Client: We are looking for an antibody against the ABM domain-containing protein from Cutaneotrichosporon. I call the heavy variable chain HC and the light one LC, each numbered sequentially from its first residue.
Target sequence: MSFYVIASMRAVSAQAADELAVLFTACREHAEKHEPGTLQYQPVRDMQDPLKFKVFEQYAGPEAVAAHTKTDVYRALGRAGKTLFEGGSKGITIERFQAVDAKGKL
Starting antibody: VH: EVQLQQSGPELEKPGASVKISCKASGYDFTLSQMNWVKQSNGKSLEWIGNIYVDDDEISYNQKFKGRATLTVDKSSSTAYMQLKSLTSEDSAVYYCARGKNYRPGLDYWGQGTTLTVSS VL: DIQMTQSPASLSASVGETVTITCRASKNVYKFLAWYQQKQGKSPQLLVYNAFLLAEGVPSRFSGSGSGTQFSLKINSLQPEDFGSYYCQHGRDGKRTFGGGTKLEIK

Structure prediction before any mutation:
């Protein structure tokens, strides 16, 4: 059963945002090439505030999330967040969702 | 001001061990990684390994794994690199170099420590 | 293991010229690439990180470009202080490998 994640964070500065963009792009490329259980990994910037980021993610299941979080690119992003996110590691908001199925089941 | 001050020159015999220190100042030591780099003949640069100060995670260049040991002392903001089973091929200048946890670049370097290994 | 092939090994140029040094990685390193300058008898100094971002205090005549496996360092309008050795270095997966270096000499 697949599920969805939206991660939200804000960079501390324009330079931090440029550095985060490199890390987000590496995560997306790694997911596309090497993580078959990561069905979507799309980092985005707010169109009016270039310091605001979201990452739209979709996973095939819990095993896919575990595989994603063991990657070196994911760990690099986590380390960067300590200094590049407003609020550091606590400045990230993670929301988790399930698909709404046609029969109304969870 | 960020500074990395390394211990002085070392003269050793083959088979011995050496421990080089690198004292950091002017920044939060725990928000970075310390790297060690060997430079041979004033030319070739070889990465030995790094240590992430906040959680002691270490990576080594395979060439040095088993012979090099990286440690930190957070209370004194000092990193150490120990190299054992020395040979004449270990004669080189050794640098410590800071990296931020999320960057490929090493933005501050120590002055270097010359190691001479001779019989 | 990711190999870094840097070219040329040496380069002669005059003050005021523009030069380009290249570096090729054997595997995709994304933009995790740095460039260094080392003057004789001195420690290396970071010029560029993340392939294109200038380190603090580095003059704008230096620029980096590339991603994946192909990277370049460009130096516009060479100054006398720019002569020395240059190294690229990848930082993928928390590991680091340096290129063989380029010695930039005054013509």
């Amino acid at each position: 059963m697949s599920f969805y994640v939206i991660a939200s964070m804000r960079a501390v500065s324009a330079q931090a945002a440029d550095e985060l963009a490199v890390l987000f792009t590496a995560c997306r490329e790694h997911a596309e090439k090497h993580e078959p259980g990561t069905l979507q990994y799309q980092p985005v910037r707010d169109m009016q505030d270039p310091l605001k980021f979201k990452v739209f993610e979709q996973y095939a299941g819990p095993e896919a999330v575990a595989a994603h979080t063991k990657t070196d690119v994911y760990r690099a992003l986590g380390r960067a967040g300590k200094t590049l996110f407003e609020g550091g590691s606590k400045g990230i908001t993670i929301e988790r969702f399930q698909a709404v199925d046609a029969k109304g089941k969870l | 001001e960020v500074q990395l001050q390394q211990s002085g020159p070392e003269l050793e015999k083959p088979g011995a061990s050496v421990k080089i220190s690198c004292k950091a100042s002017g920044y939060d030591f725990t928000l970075s990684q310390m790297n060690w780099v060997k430079q041979s003949n004033g030319k070739s640069l070889e990465w030995i390994g790094n240590i992430y100060v906040d959680d002691d995670e270490i990576s080594y260049n395979q060439k040095f794994k088993g012979r090099a040991t990286l440690t930190v002392d957070k209370s004194s903001s000092t990193a150490y690199m120990q190299l054992k089973s020395l040979t004449s091929e270990d004669s080189a200048v050794y640098y410590c170099a800071r990296g931020k946890n999320y960057r490929p670049g090493l933005d501050y370097w120590g002055q270097g420590t010359t190691l001479t290994v001779s019989s | 293991d990711i190999q870094m092939t840097q070219s040329p090994a040496s380069l002669s140029a005059s003050v005021g010229e523009t030069v380009t040094i290249t570096c090729r990685a054997s595997k995709n390193v994304y933009k995790f690439l740095a460039w260094y300058q080392q003057k004789q008898g001195k420690s290396p100094q970071l010029l560029v990180y993340n392939a294109f971002l200038l380190a603090e205090g580095v003059p704008s005549r230096f620029s980096g470009s590339g991603s994946g496996t192909q990277f370049s360092l460009k130096i516009n309008s060479l100054q006398p202080e720019d002569f020395g050795s240059y190294y690229c270095q990848h930082g993928r997966d928390g590991k680091r490998t340096f290129g063989g270096g380029t010695k930039l000499e005054i013509k």
Where does it sit?

Consultant: On a helical face of the target, from Gln15 to His34 and from Asp72 to Leu84. HC mostly faces the basic residues Arg79 and Lys82. LC covers Val22, Leu23 and Ala26, with acidic Glu19 and Asp72 nearby. Every structure here is a computed model, and every binding outcome is a prediction scored at the interface, not a measurement. The reference is the best design so far, beginning with this one.

Client: The first design changes LC aspartate 93 to glycine, in CDR3. Asp93 packs against the target's Asp72, another acid. I'm tempted to drop it from the panel. Would that mean missing a better binder?

Consultant: Yes, keep it; predicted binding is far better, and it becomes the reference. Gly93 hardly meets Asp72, while neighboring LC Arg92 now forms a salt bridge with it. Relief from two like charges is the probable reason.

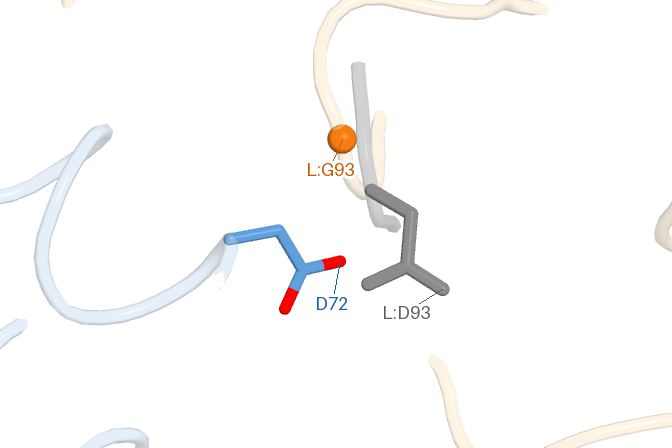
LC aspartate 93 to glycine, beside target Asp72; the old side chain is gray, the new one orange and the target blue. Each close-up shows one of several predicted models, with close polar atoms joined by dashes; the text follows the consensus of the predictions, so the two can differ.

Client: Next, three substitutions together: HC glutamate 57 to tryptophan (CDR2), HC tyrosine 102 to tryptophan (CDR3) and LC lysine 31 to methionine (CDR1). Glu57 has salt bridges with target Arg75 and Arg79, Tyr102 grazes Ala80, and Lys31 lies on Val22. Would the set likely compromise the hold of the binder on the target?

Consultant: Yes, the predicted loss is large, and the reference stays. Trp102 gains a hydrogen bond to Glu19 and packs on Ala80, Thr83 and Leu84, and Met31 still covers Val22. But Trp57 has no charge to pair with the arginines, which may contribute. The three effects can't be separated.

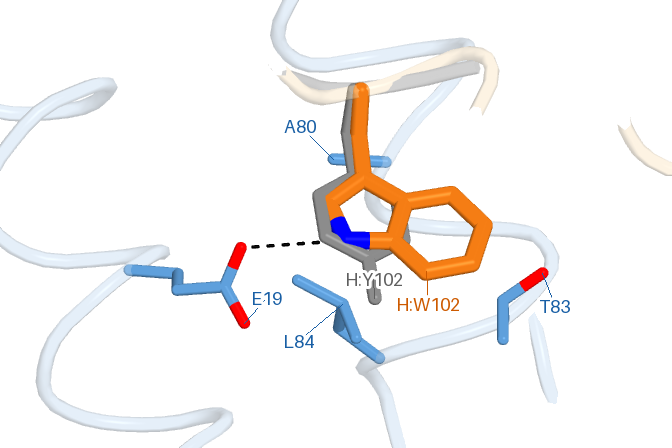
HC tyrosine 102 to tryptophan, with target Glu19, Ala80, Thr83 and Leu84.

Client: Gain, loss or no change from HC asparagine 101 to phenylalanine? Asn101 is in CDR3 and has no steady contact with the target.

Consultant: A loss, by prediction, so the reference is unchanged. Phe101 does pack on Arg79 and Lys82, so the contacts alone don't explain the decline.

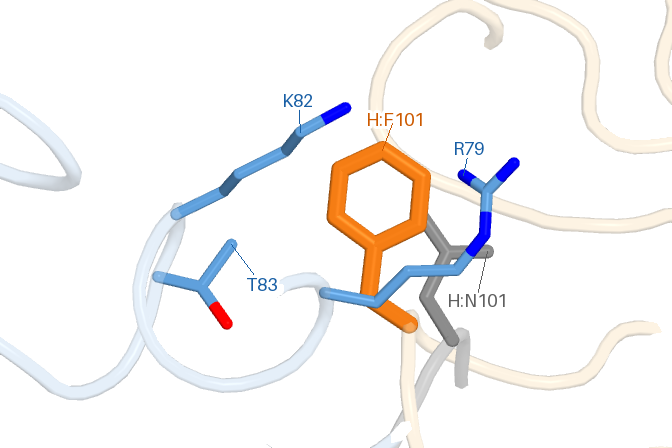
HC asparagine 101 to phenylalanine, near target Arg79, Lys82 and Thr83.

Client: What is the expected binding outcome of LC phenylalanine 32 to threonine? Phe32, in CDR1, packs on target Val22, Leu23 and Ala26.

Consultant: Probably much diminished binding; the reference stands. The model can't place Thr32 reliably. Threonine is smaller and more polar, so it likely can't fill the greasy patch that the ring covers.

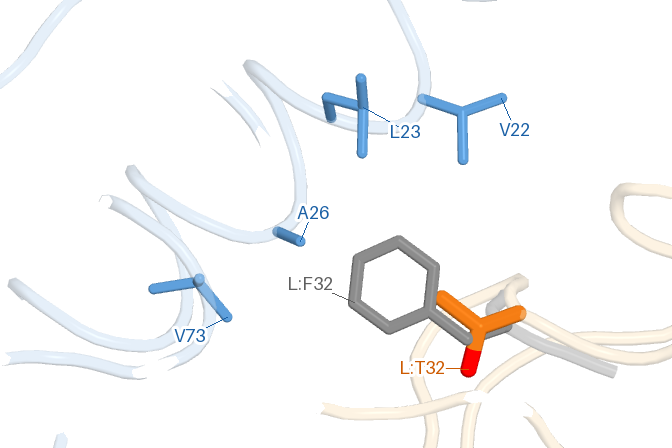
LC phenylalanine 32 to threonine, with target Val22, Leu23, Ala26 and Val73.

Client: Is it correct to say that the HC tyrosine 102 to valine variant outperforms the running best in binding the target? In the reference this CDR3 tyrosine only brushes Ala80.

Consultant: Incorrect; it is predicted to underperform, and we keep the reference. Val102 packs on Leu23, Ala76 and Arg79, yet HC Glu57 loses its salt bridge with Arg75 and LC Tyr49 its hydrogen bond to Glu19. Those polar losses may outweigh the new packing.

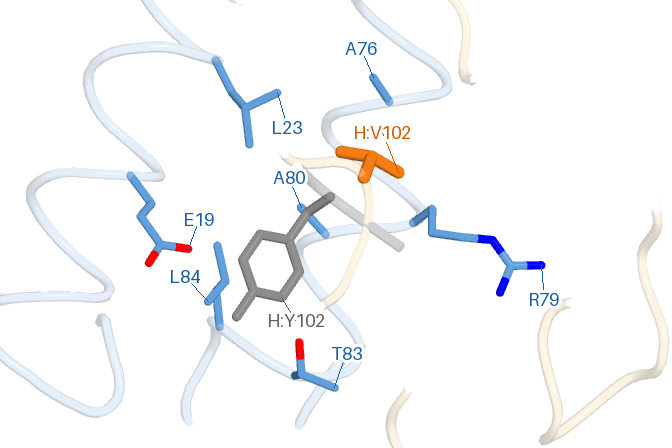
HC tyrosine 102 to valine, with target Glu19, Leu23, Ala76, Arg79, Ala80, Thr83 and Leu84.

Client: Up, down, or flat: binding after HC tyrosine 52 to leucine (CDR2), LC phenylalanine 32 to leucine (CDR1) and LC arginine 92 to lysine (CDR3), made together? Tyr52 packs on Arg79, Phe32 on Val22, Leu23 and Ala26, and Arg92 pairs with Asp72.

Consultant: Down, and by a wide margin in the predictions; the reference holds. Both leucines make only slight contact, and Lys92 has no steady one despite keeping its positive charge. Several HC salt bridges to the basic patch vanish too. Lost aromatic packing is a plausible part of it, but the blame can't be divided.

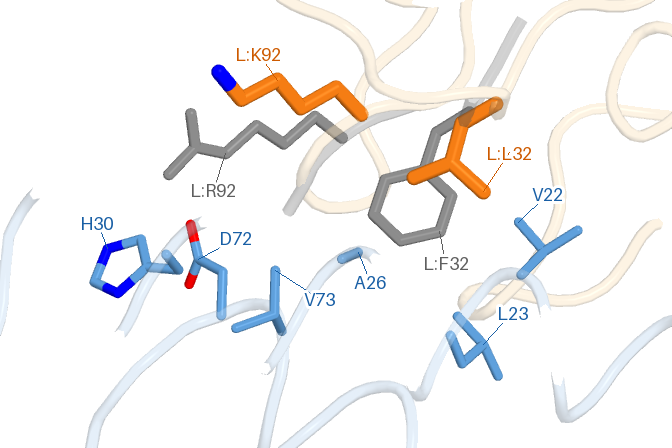
LC phenylalanine 32 to leucine and LC arginine 92 to lysine, with target Val22, Leu23, Ala26, His30, Asp72 and Val73.

Client: Another trio: HC leucine 31 to glycine (CDR1), HC asparagine 101 to phenylalanine again (CDR3), and LC glycine 94 to aspartate (CDR3). Leu31 grazes Thr83; the other two have no steady contact. I'm tempted to drop this one. Would that mean missing a better binder?

Consultant: Yes, keep it; it is predicted to bind better, and all three substitutions enter the reference. Phe101 packs on Arg79 and Lys82, Asp94 forms a salt bridge with Arg75, and HC Tyr102 gains a hydrogen bond to Glu19. Phe101 alone scored worse, so its partners seem to matter, though this design doesn't show which.

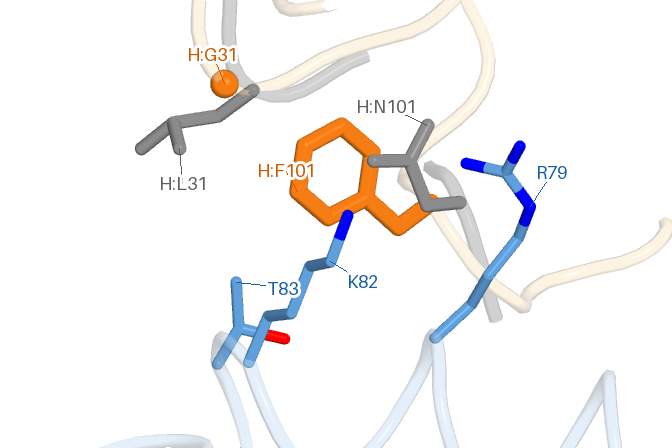
HC asparagine 101 to phenylalanine and HC leucine 31 to glycine, near target Arg79, Lys82 and Thr83.

Client: Would LC aspartate 94 to asparagine likely compromise the hold of the binder on the target? It replaces the new partner of Arg75.

Consultant: Yes, the hold is predicted to weaken, so Asp94 stays in the reference. Asn94 makes no steady contact. It is similar in size but uncharged, so the missing salt bridge is the likely cause.

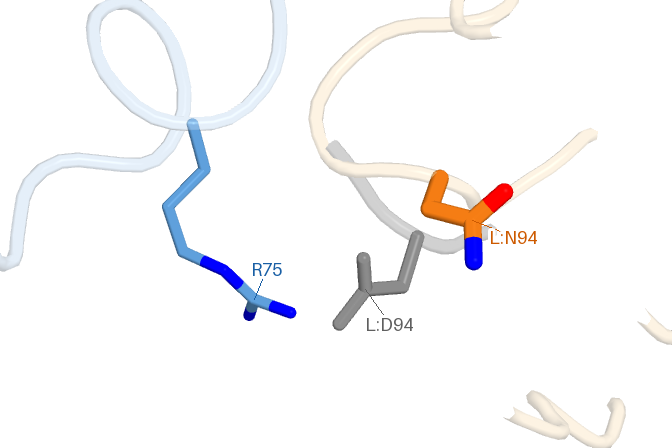
LC aspartate 94 to asparagine, facing target Arg75.

Client: Gain, loss or no change from HC phenylalanine 101 to valine (CDR3), LC phenylalanine 32 to tryptophan (CDR1) and LC tyrosine 49 to leucine (framework) in one design? Phe101 packs on Arg79 and Lys82, Phe32 on Val22, Leu23 and Ala26, and Tyr49 hydrogen-bonds to Gln15 and Glu19.

Consultant: A large predicted loss; the reference remains. None of the three new side chains is positioned with confidence. Leucine can't replace tyrosine's side-chain hydrogen bonds, which may contribute, but the design doesn't isolate any one substitution.

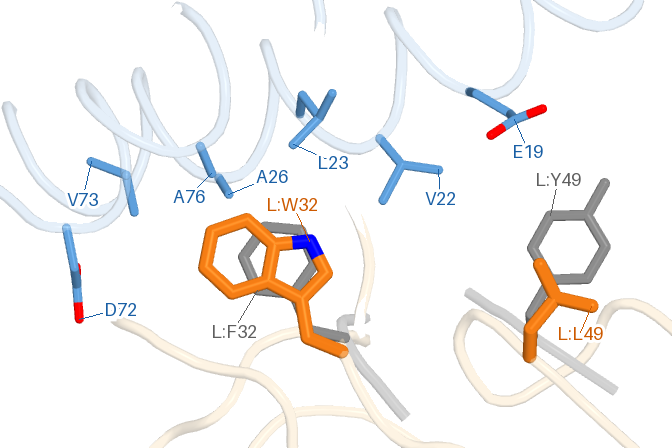
LC phenylalanine 32 to tryptophan and LC tyrosine 49 to leucine, with target Glu19, Val22, Leu23, Ala26, Asp72, Val73 and Ala76.

Client: What is the expected binding outcome of LC tyrosine 30 to leucine? This CDR1 tyrosine packs on Ala26, Glu29 and Val73.

Consultant: Probably much diminished binding, with no change of reference. Leu30 only skims Ala26 and Val73, and LC Phe32 loses its packing on Val22. The flat aromatic ring is probably what leucine fails to replace.

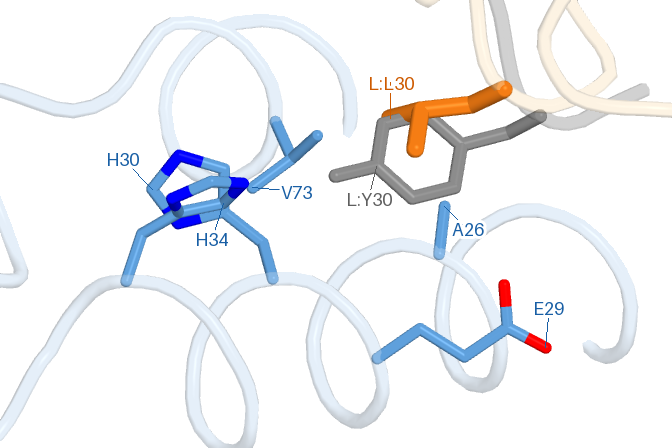
LC tyrosine 30 to leucine, with target Ala26, Glu29, His30, His34 and Val73.

Client: Is it correct to say that the variant with LC tyrosine 49 to asparagine (framework), LC asparagine 50 to leucine (CDR2) and LC aspartate 94 to phenylalanine (CDR3) outperforms the running best? Tyr49 bonds to Gln15 and Glu19, Asn50 packs on Val22, and Asp94 pairs with Arg75.

Consultant: Incorrect; it is predicted to underperform, and the reference carries on. Leu50 packs on Glu19 and Val22, and Phe94 on Arg75, Ala76 and Arg79. Against that, Asn49 touches nothing steadily and the Asp94 salt bridge is gone. Those polar losses may explain the decline, but their shares are unknown.

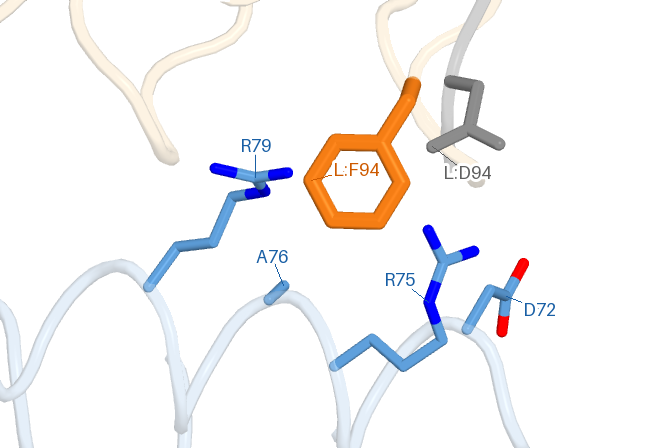
LC aspartate 94 to phenylalanine, with target Asp72, Arg75, Ala76 and Arg79.

Client: Up, down, or flat: binding after LC glycine 93 to phenylalanine? Gly93 in CDR3 barely meets Asp72.

Consultant: Down, with a large predicted drop; Gly93 stays. Phe93 packs on Asp72, Val73 and Ala76, but HC Phe101 leaves Lys82 and HC Tyr102 loses its hydrogen bond to Glu19. The bulky ring probably disturbs its neighbors.

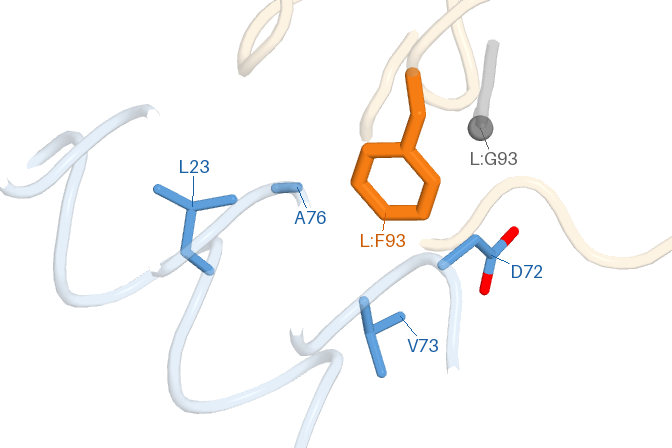
LC glycine 93 to phenylalanine, with target Leu23, Asp72, Val73 and Ala76.

Client: I'm tempted to drop HC tyrosine 52 to phenylalanine, in CDR2, where Tyr52 packs on Arg79. Would that mean missing a better binder?

Consultant: No, it is predicted to bind about the same, so the reference keeps Tyr52. Phe52 still packs on Arg79, which suggests that the ring matters here and the hydroxyl little.

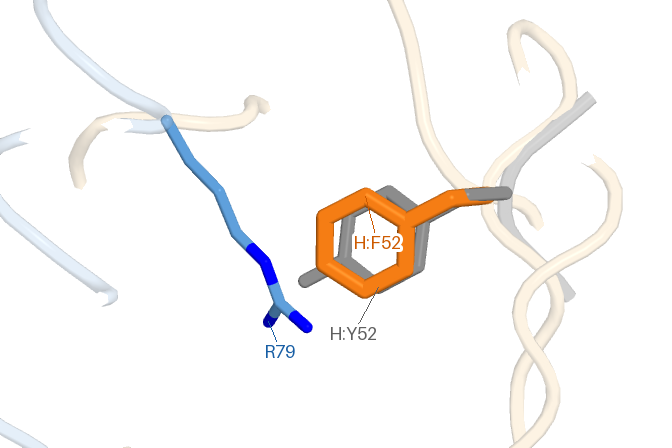
HC tyrosine 52 to phenylalanine, against target Arg79.

Client: Would LC lysine 31 to tryptophan, in CDR1, likely compromise the hold of the binder on the target? Lys31 packs on Val22.

Consultant: Yes, the prediction is weaker binding, and the reference stays. Trp31 reaches Val22, Thr25 and Glu29, while HC Phe101 loses its packing on Lys82. The added contact doesn't pay off, and the model gives no clear reason.

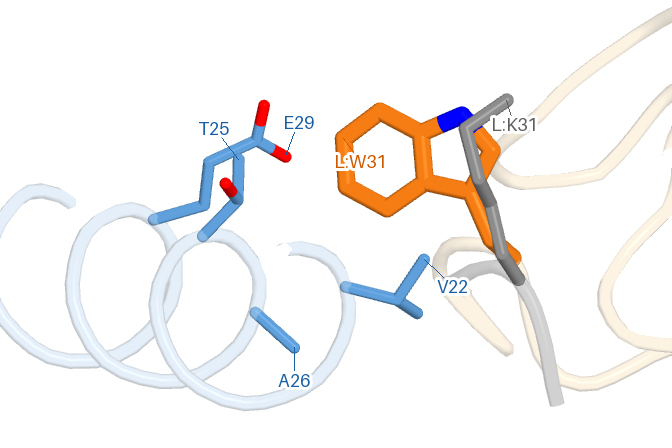
LC lysine 31 to tryptophan, with target Val22, Thr25, Ala26 and Glu29.

Client: Gain, loss or no change from HC glutamine 33 to serine (CDR1), HC arginine 103 to serine (CDR3) and LC aspartate 94 to glycine (CDR3) together? Gln33 has no steady contact, Arg103 pairs with Glu19, and Asp94 with Arg75.

Consultant: No real change is predicted, so the reference isn't replaced. None of the new residues makes steady contact, and two salt bridges are lost. HC Phe101 does shift onto Arg75 and Ala76, which may compensate, but the contacts don't settle it.

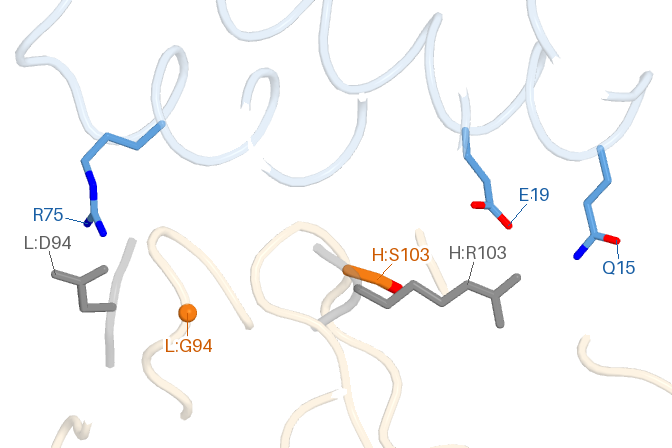
HC arginine 103 to serine and LC aspartate 94 to glycine, with target Gln15, Glu19 and Arg75.

Client: What is the expected binding outcome of LC tyrosine 30 to phenylalanine, at the CDR1 position that packs on Ala26, Glu29 and Val73?

Consultant: Probably unchanged binding; the reference keeps Tyr30. Phe30 holds all three contacts and adds His30. The ring appears to do the work, without needing the hydroxyl.

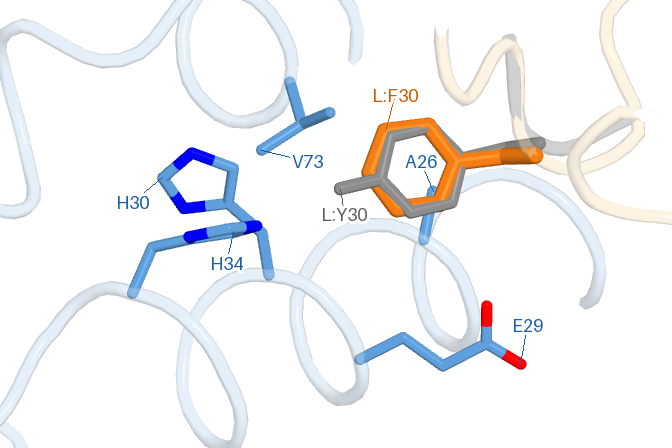
LC tyrosine 30 to phenylalanine, with target Ala26, Glu29, His30, His34 and Val73.

Client: Is it correct to say that the LC leucine 53 to methionine variant outperforms the running best in binding the target? Leu53, in CDR2, just grazes Glu19.

Consultant: Correct; it is predicted to outperform the reference and takes its place. Met53 packs on Asp18 and Glu19, although LC Lys31 loses its packing on Val22. Methionine's longer, more flexible side chain likely helps it reach.

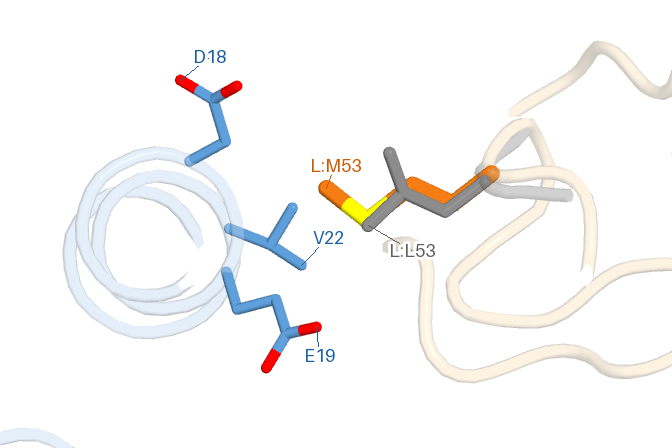
LC leucine 53 to methionine, with target Asp18, Glu19 and Val22.

Client: Up, down, or flat: binding after HC aspartate 55 to glutamine? Asp55 is in CDR2 and has a salt bridge with Arg79.

Consultant: Flat, by prediction, so Asp55 stays. Gln55 merely grazes Lys82, and HC Asp54 loses its salt bridge there too. HC Arg103 gains packing on Glu19, but the contacts don't fully explain why binding holds level.

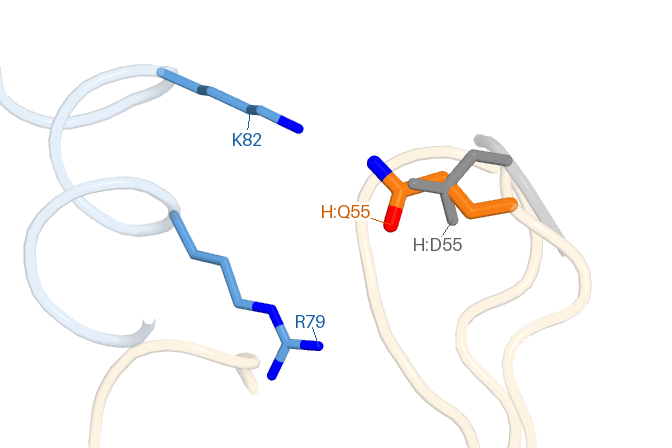
HC aspartate 55 to glutamine, with target Arg79 and Lys82.

Client: Which design ends up best?

Consultant: The one with methionine 53. It carries LC Gly93, HC Gly31, HC Phe101, LC Asp94 and LC Met53, and is predicted to bind far better than the starting antibody.
Best design: VH: EVQLQQSGPELEKPGASVKISCKASGYDFTGSQMNWVKQSNGKSLEWIGNIYVDDDEISYNQKFKGRATLTVDKSSSTAYMQLKSLTSEDSAVYYCARGKFYRPGLDYWGQGTTLTVSS VL: DIQMTQSPASLSASVGETVTITCRASKNVYKFLAWYQQKQGKSPQLLVYNAFMLAEGVPSRFSGSGSGTQFSLKINSLQPEDFGSYYCQHGRGDKRTFGGGTKLEIK

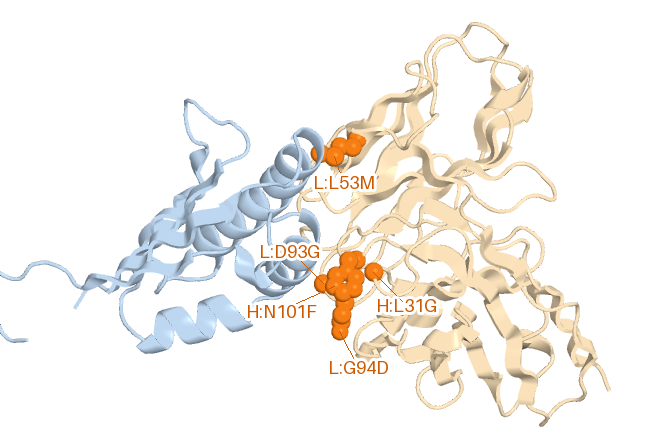
The whole final complex, target pale blue and binder pale orange, with side chains that differ from the start as orange spheres.

Client: So what does this target want from a binder?

Consultant: The predictions favor aromatic rings on the LC side. Position 30 wants tyrosine or phenylalanine, not leucine. Phe32 should stay over Leu23 and Ala26: threonine fails alone, and leucine and tryptophan appear only in losing groups. Position 93 wants to be small and uncharged, since aspartate and phenylalanine both score far worse than glycine. Met53 is favored over leucine beside Asp18 and Glu19.

On HC, position 52 accepts tyrosine or phenylalanine against Arg79, and Tyr102 is favored over valine. Phe101 helps only in company, so its value depends on context.

Charge needs more caution. Acids suit the basic patch of Arg75, Arg79 and Lys82, yet Asp55 can become glutamine at no predicted cost. LC Asp94 beats asparagine, but glycine there is tolerated in a group. LC Arg92 opposite Asp72 and LC Tyr49 beside Glu19 look worth keeping, though they were changed only in groups. Above all, avoid placing an acid against Asp72, and don't assume that a bulkier side chain with more contacts will improve predicted binding: LC Trp31 and LC Phe93 both argue against it.